The target is a FUR family transcriptional regulator from Aeropyrum.

Target sequence: MDDKQLYQVLNMIRKRGMRLTPQRVALVKYVLGNVEKHESLREIHEKISRDMPGISVSTVYHTLKLLEELGFIKTFEINGKIHIDRPHFHINLHCLDTGKITDMDVDLGGIAEKLGESGLKIRNIIVEVENCDQSQGKHE

Starting binder sequence: NRKLLEKLWSQVAQIMEAAAPRIEDEEAFLQKVFAFIKRWMKKNGFSEADYQRAKASVRKNMGPYVRYAIAQN

Folding the sequences together gives this model.
């Protein structure tokens, strides 16, 4: 993420009424630079707390939700835990063997078209898979 | 502890917001912020090590915002 993009996001956050504390700036920079890791809210809080002590879990949650509202990330929930995700459309593979979450970009044209005919919008797609160690590029 | 640090960070943000239209030199401004943090942390019982960590984190995380504010002036 370059500095210009970061500043634009930070300015949008400020205009929505959130004060740009050093801890919130650190959080935004980290999240936007690490969205592909699918980290949970708790994992993010732990990492930011090492750099900026004193940040609350509530501050992390509300900042993530604002970033999602503004379209810079998505969030999804697995087993009651909130995770961050890339903002554009894709599939999240949840490996039941390892607990690992990875991205898969697949053409869902037919499914997306049918849902769109009913006025529905896909927010997220989570596919639970098994036998992840056997797959070096195959998914079921 | 955590609530005290949240108060500190809120005050730092207020200083940044008030000064943003008039910041001309990143380092000069950051030194003012660091002096405030040092004084505040000493008053509130934080160690020199706490101050050095806070100083480093503010430079890392608020420096880009200071540069942005300068570019807008």
């Amino acid at each position: 993420m370059d500095d210009k993009q970061l500043y634009q996001v930070l300015n949008m956050i400020r205009k929505r009424g959130m004060r740009l504390t050093p801890q919130r700036v650190a959080l935004v920079k980290y999240v936007l630079g690490n969205v592909e890791k699918h980290e949970s809210l708790r994992e993010i809080h732990e990492k930011i707390s090492r750099d900026m002590p004193g940040i609350s879990v509530s501050t992390v949650y509300h900042t993530l939700k604002l970033l999602e509202e503004l379209g810079f990330i998505k969030t999804f929930e697995i087993n009651g835990k909130i995770h961050i995700d890339r903002p554009h459309f894709h599939i999240n593979l949840h490996c039941l063997d390892t607990g690992k979450i990875t991205d898969m970009d697949v053409d869902l044209g037919g499914i997306a078209e049918k849902l769109g005919e009913s006025g529905l919008k896909i927010r997220n797609i989570i596919v639970e898979v098994e036998n992840c160690d056997q797959s070096q590029g195959k998914h079921e | 502890n955590r609530k005290l640090l949240e108060k500190l960070w809120s005050q730092v943000a207020q200083i940044m917001e008030a000064a943003a239209p008039r910041i001309e030199d990143e380092e000069a401004f950051l030194q003012k912020v660091f002096a405030f943090i040092k004084r505040w942390m000493k008053k509130n019982g934080f160690s020199e090590a706490d101050y050095q960590r806070a100083k480093a984190s503010v430079r890392k995380n608020m420096g880009p915002y200071v540069r942005y504010a300068i570019a807008q002036n």

All structures and binding effects described here are inferred by computation, not observed in experiments.

In the first round, what does Tyr65→Phe do? Tyr65, in the binder's third helix, rests against target Leu20.

Result: The mutation is expected to help greatly and becomes the running best. The binder shifts, and Phe65 lies against target Thr21, Pro22 and Val25. Binder Trp9 leaves Thr21 and Pro22, while binder Ala13 reaches Pro22. The gain may owe more to this new placement than to the missing hydroxyl itself.

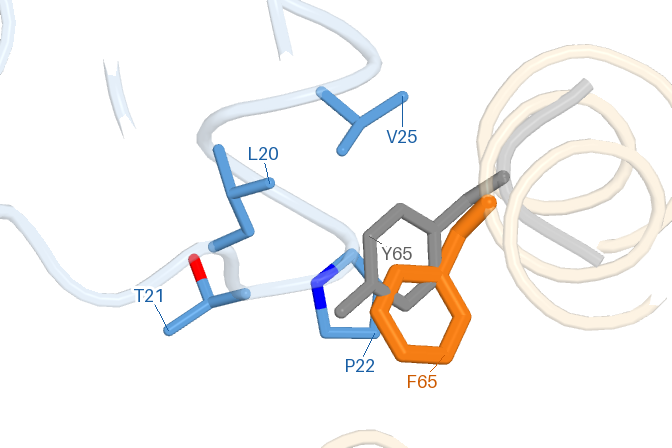
Tyr65→Phe near target Leu20, Thr21, Pro22 and Val25, with the old binder laid onto the new pose, the old side chain gray, the new orange and the target blue. Here and below, any dashes link polar atoms that lie close in one sampled model; only those that persist from model to model count as bonds in the text.

Trp9, in the binder's first helix, now touches target Met52 and Pro53. How does Trp9→Phe fare?

Result: It is expected to help, and joins Phe65 in the running best. Phe9 keeps both partners, and binder Arg2 gains a hydrogen bond to the backbone of target Ser49. The smaller ring may fit this nonpolar patch more easily, though the contacts do not establish why.

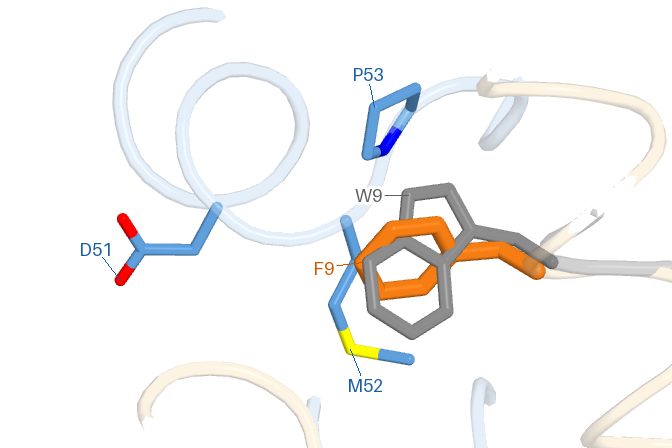
Trp9→Phe beside target Asp51, Met52 and Pro53.

What follows from Met62→Ile, where the binder's third helix meets target Pro22 and Met52?

Result: This one is expected to hurt and is dropped. Ile62 touches the same residues, but binder Arg2 loses its hydrogen bond. Isoleucine branches close to the backbone, which may suit this space poorly.

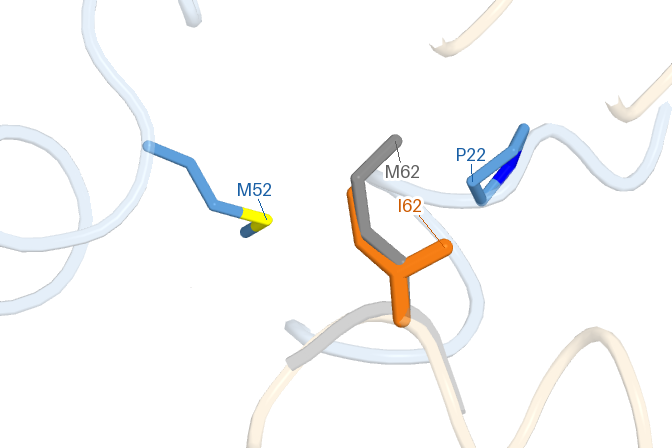
Met62→Ile with target Pro22 and Met52.

Ala71, near the end of the binder's third helix, touches target Tyr7. Does Ala71→Leu matter?

Result: Little change is expected, so alanine stays. Leu71 also touches only Tyr7, its extra bulk finding no new partner.

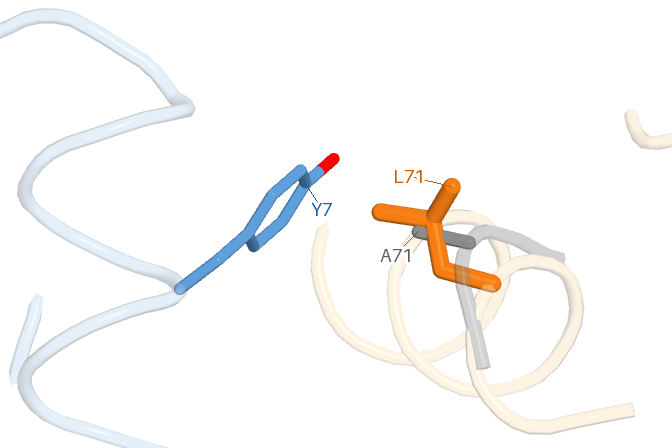
Ala71→Leu next to target Tyr7.

The binder's Phe9 sits against target Met52 and Pro53. What happens with Phe9→Arg?

Result: The mutation is expected to hurt badly and is discarded. Arg9 still reaches both residues, but binder Leu5 loses target Pro53 and binder Arg2 loses its hydrogen bond. A flexible, charged side chain is probably a poor substitute for a ring on this nonpolar surface.

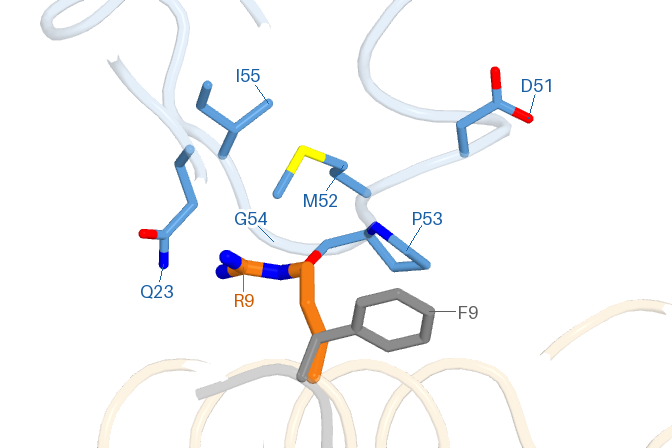
Phe9→Arg among target Gln23, Asp51, Met52, Pro53, Gly54 and Ile55.

Asn61, in the binder's third helix, contacts target Met52. What is the effect of Asn61→Gln?

Result: It is expected to make no real difference and is not kept. The longer Gln61 retains Met52 and hydrogen-bonds to target Asp51, perhaps only replacing bonds that water would otherwise supply.

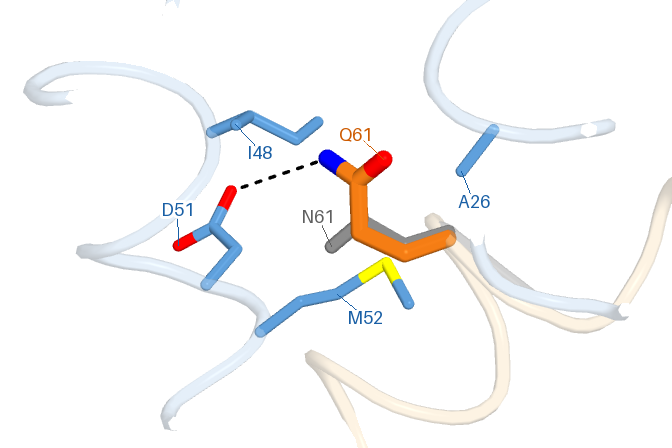
Asn61→Gln near target Ala26, Ile48, Asp51 and Met52.

At the start of the binder's first helix, Arg2 hydrogen-bonds to the backbone of target Ser49. How does Arg2→Lys compare?

Result: Predicted binding is about the same, and arginine remains. Lys2 makes no lasting contact with the target, suggesting that the hydrogen bond contributes little and does not account for the earlier outcomes.

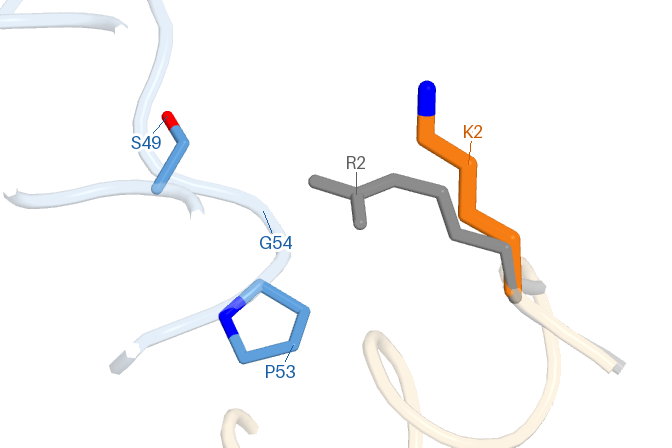
Arg2→Lys with target Ser49, Pro53 and Gly54.

This round returns to binder Asn61, beside target Met52. What does Asn61→Thr bring?

Result: It is expected neither to help nor to hurt, and is set aside. Thr61 touches target Asp51 as well as Met52. Binder Arg2, Ser57 and Tyr68 lose hydrogen bonds to target Ser49, Asp51 and Arg14, respectively, at no evident net cost.

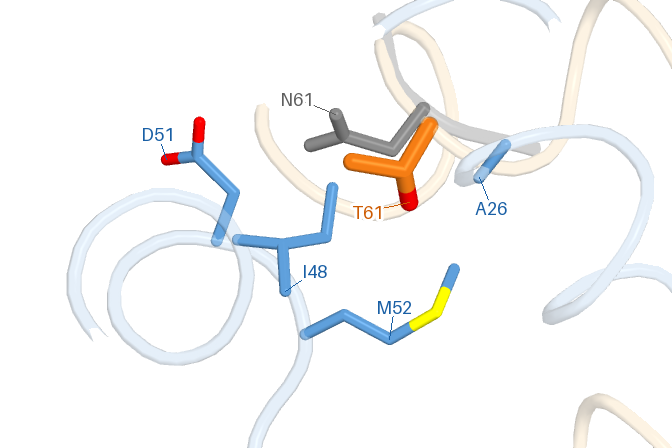
Asn61→Thr near target Ala26, Ile48, Asp51 and Met52.

What if Arg2→Leu puts a nonpolar side chain where the binder bonds to the backbone of target Ser49?

Result: The expected effect is negligible, leaving the running best as it was. Leu2 touches target Pro53 instead. This end of the helix seems indifferent to charge.

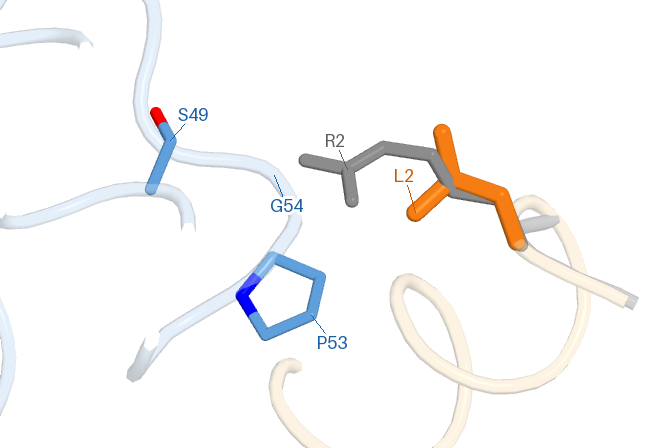
Arg2→Leu with target Ser49, Pro53 and Gly54.

Glu17, in the binder's first helix, forms a salt bridge with target Arg19 and lies against Thr21 and Pro22. What comes of Glu17→Thr?

Result: No appreciable change is expected, and glutamate stays. The short Thr17 only grazes those residues. The salt bridge may gain little over leaving both charges in water.

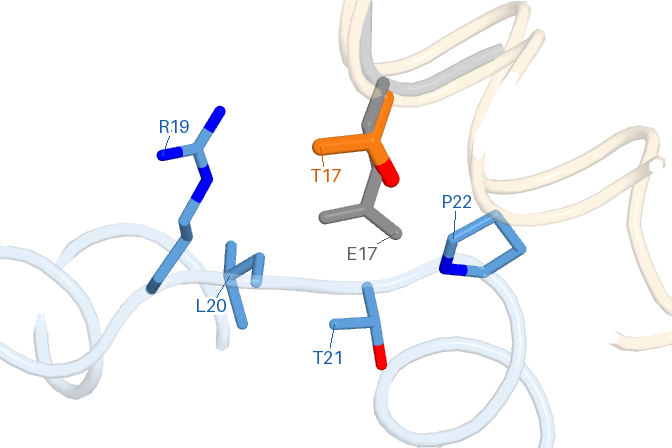
Glu17→Thr beside target Arg19, Leu20, Thr21 and Pro22.

Leu5, also in the binder's first helix, leans on target Pro53. How does Leu5→Gln turn out?

Result: It is expected to be neutral and is not adopted. Gln5 keeps the contact, plausibly through the carbon portion of its side chain.

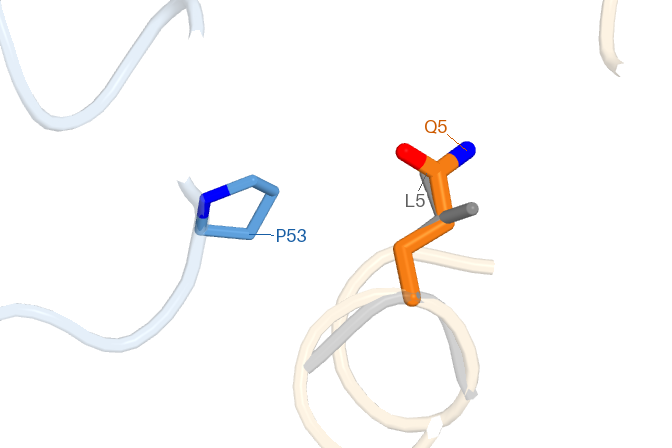
Leu5→Gln against target Pro53.

In the binder's third helix, Lys60 makes a salt bridge with target Asp51. Does Lys60→Ser alter the prediction?

Result: Expected binding hardly moves, so lysine is retained. Ser60 has no stable target partner, making this another salt bridge that appears dispensable on its own.

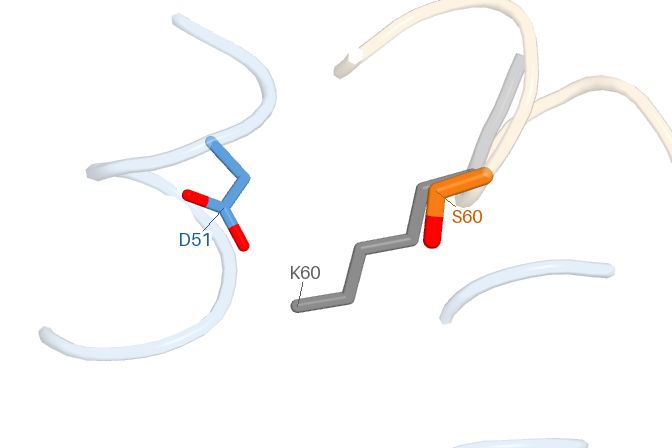
Lys60→Ser near target Asp51.

Binder Phe65 lies against target Thr21, Pro22 and Val25. What happens when Phe65→Tyr restores the starting residue?

Result: The reversal is expected to have little effect, and Phe65 stays. Tyr65 keeps the same partners rather than returning to target Leu20. With Phe9 present and the binder in this pose, either ring works, which supports placement as the source of the first round's gain.

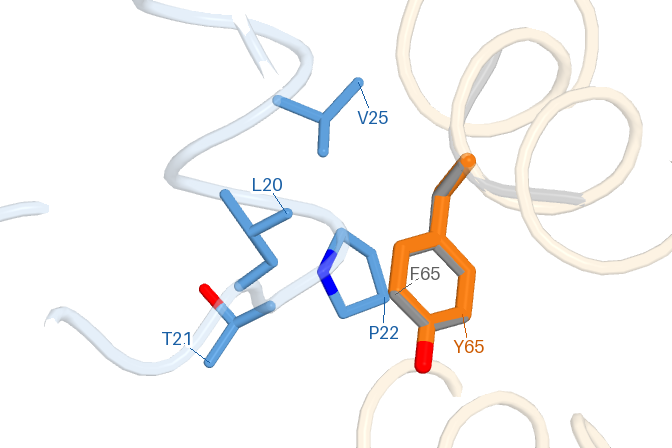
Phe65→Tyr with target Leu20, Thr21, Pro22 and Val25.

Tyr68, in the binder's third helix, touches target Tyr7, Leu10, Asn11, Arg14 and Leu20, hydrogen-bonding to Asn11 and Arg14. What does Tyr68→Leu do?

Result: It is expected to hurt and is not carried forward. Leu68 reaches only Tyr7 and Leu10. Binder Ala71 loses target Tyr7 and binder Gln72 loses its bond to Arg14, although binder Arg67 gains a hydrogen bond to Tyr7. Leucine probably lacks the reach and polar tip to span this mixed surface.

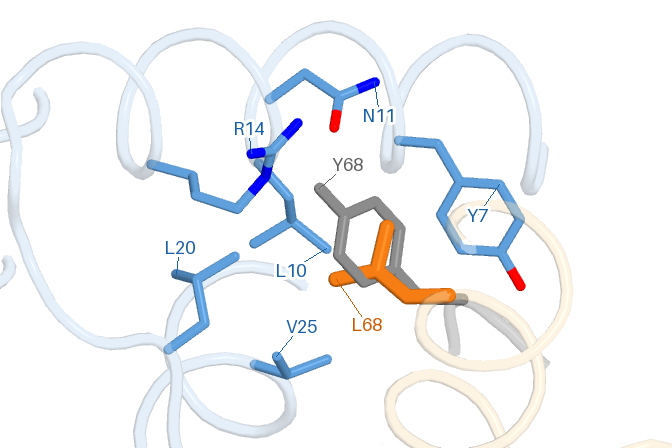
Tyr68→Leu among target Tyr7, Leu10, Asn11, Arg14, Leu20 and Val25.

Binder Asn61 still contacts target Met52. How does the nonpolar replacement Asn61→Ile fare?

Result: Once more, no clear difference is expected, and asparagine stays. Ile61 adds target Ala26, Ile48 and Asp51 to its neighbors, while binder Ser57 moves its hydrogen bond from the backbone of Asp51 to the side chain. Broader contact alone evidently does not ensure a better prediction.

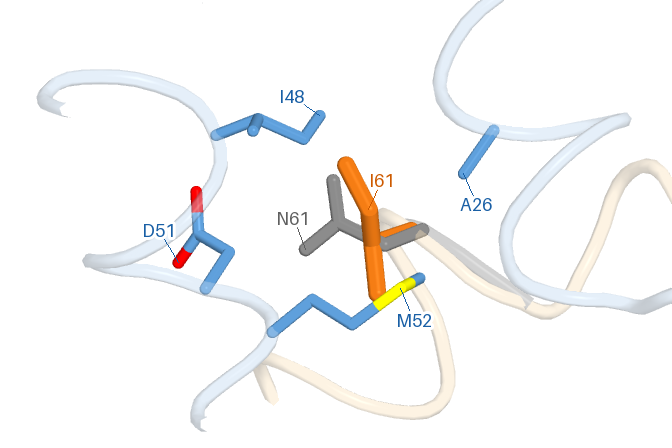
Asn61→Ile near target Ala26, Ile48, Asp51 and Met52.

The binder's Met62 touches target Pro22 and Met52. What about Met62→Phe?

Result: The mutation is expected to leave binding much as it is, and methionine remains. Phe62 keeps both partners and adds target Gln23. Since a larger ring is tolerated, isoleucine's difficulty was more likely shape than bulk.

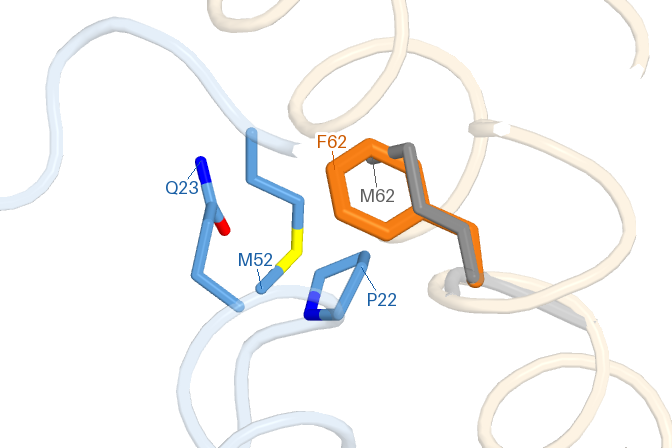
Met62→Phe with target Pro22, Gln23 and Met52.

The best design overall carries Tyr65→Phe and Trp9→Phe. It is predicted to bind far better than the start, with a confidently modelled interface.

Final binder sequence: NRKLLEKLFSQVAQIMEAAAPRIEDEEAFLQKVFAFIKRWMKKNGFSEADYQRAKASVRKNMGPFVRYAIAQN

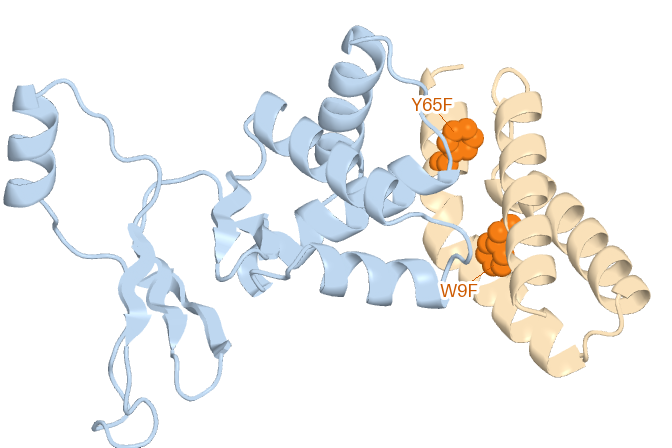
The final complex, with the target pale blue, the binder pale orange and side chains that differ from the start as orange spheres.

Against this target, the predictions favor a binder that covers the nonpolar surface with well-shaped side chains from its first and third helices. Binder position 9 does best with phenylalanine against target Met52 and Pro53. Position 62 takes methionine or phenylalanine against Pro22 and Met52. Position 65 favors a ring over Thr21, Pro22 and Val25: phenylalanine brought that pose, and tyrosine later held it. Position 68 favors tyrosine, which reaches nonpolar Leu10 and Leu20 as well as polar Asn11 and Arg14.

The predictions argue against arginine at binder position 9, isoleucine at 62 and leucine at 68. Positions 2, 5, 17, 60, 61 and 71 tolerate the substitutions tried, one at a time, so their salt bridges, hydrogen bonds and added contacts appear to matter less than the fit of the large side chains.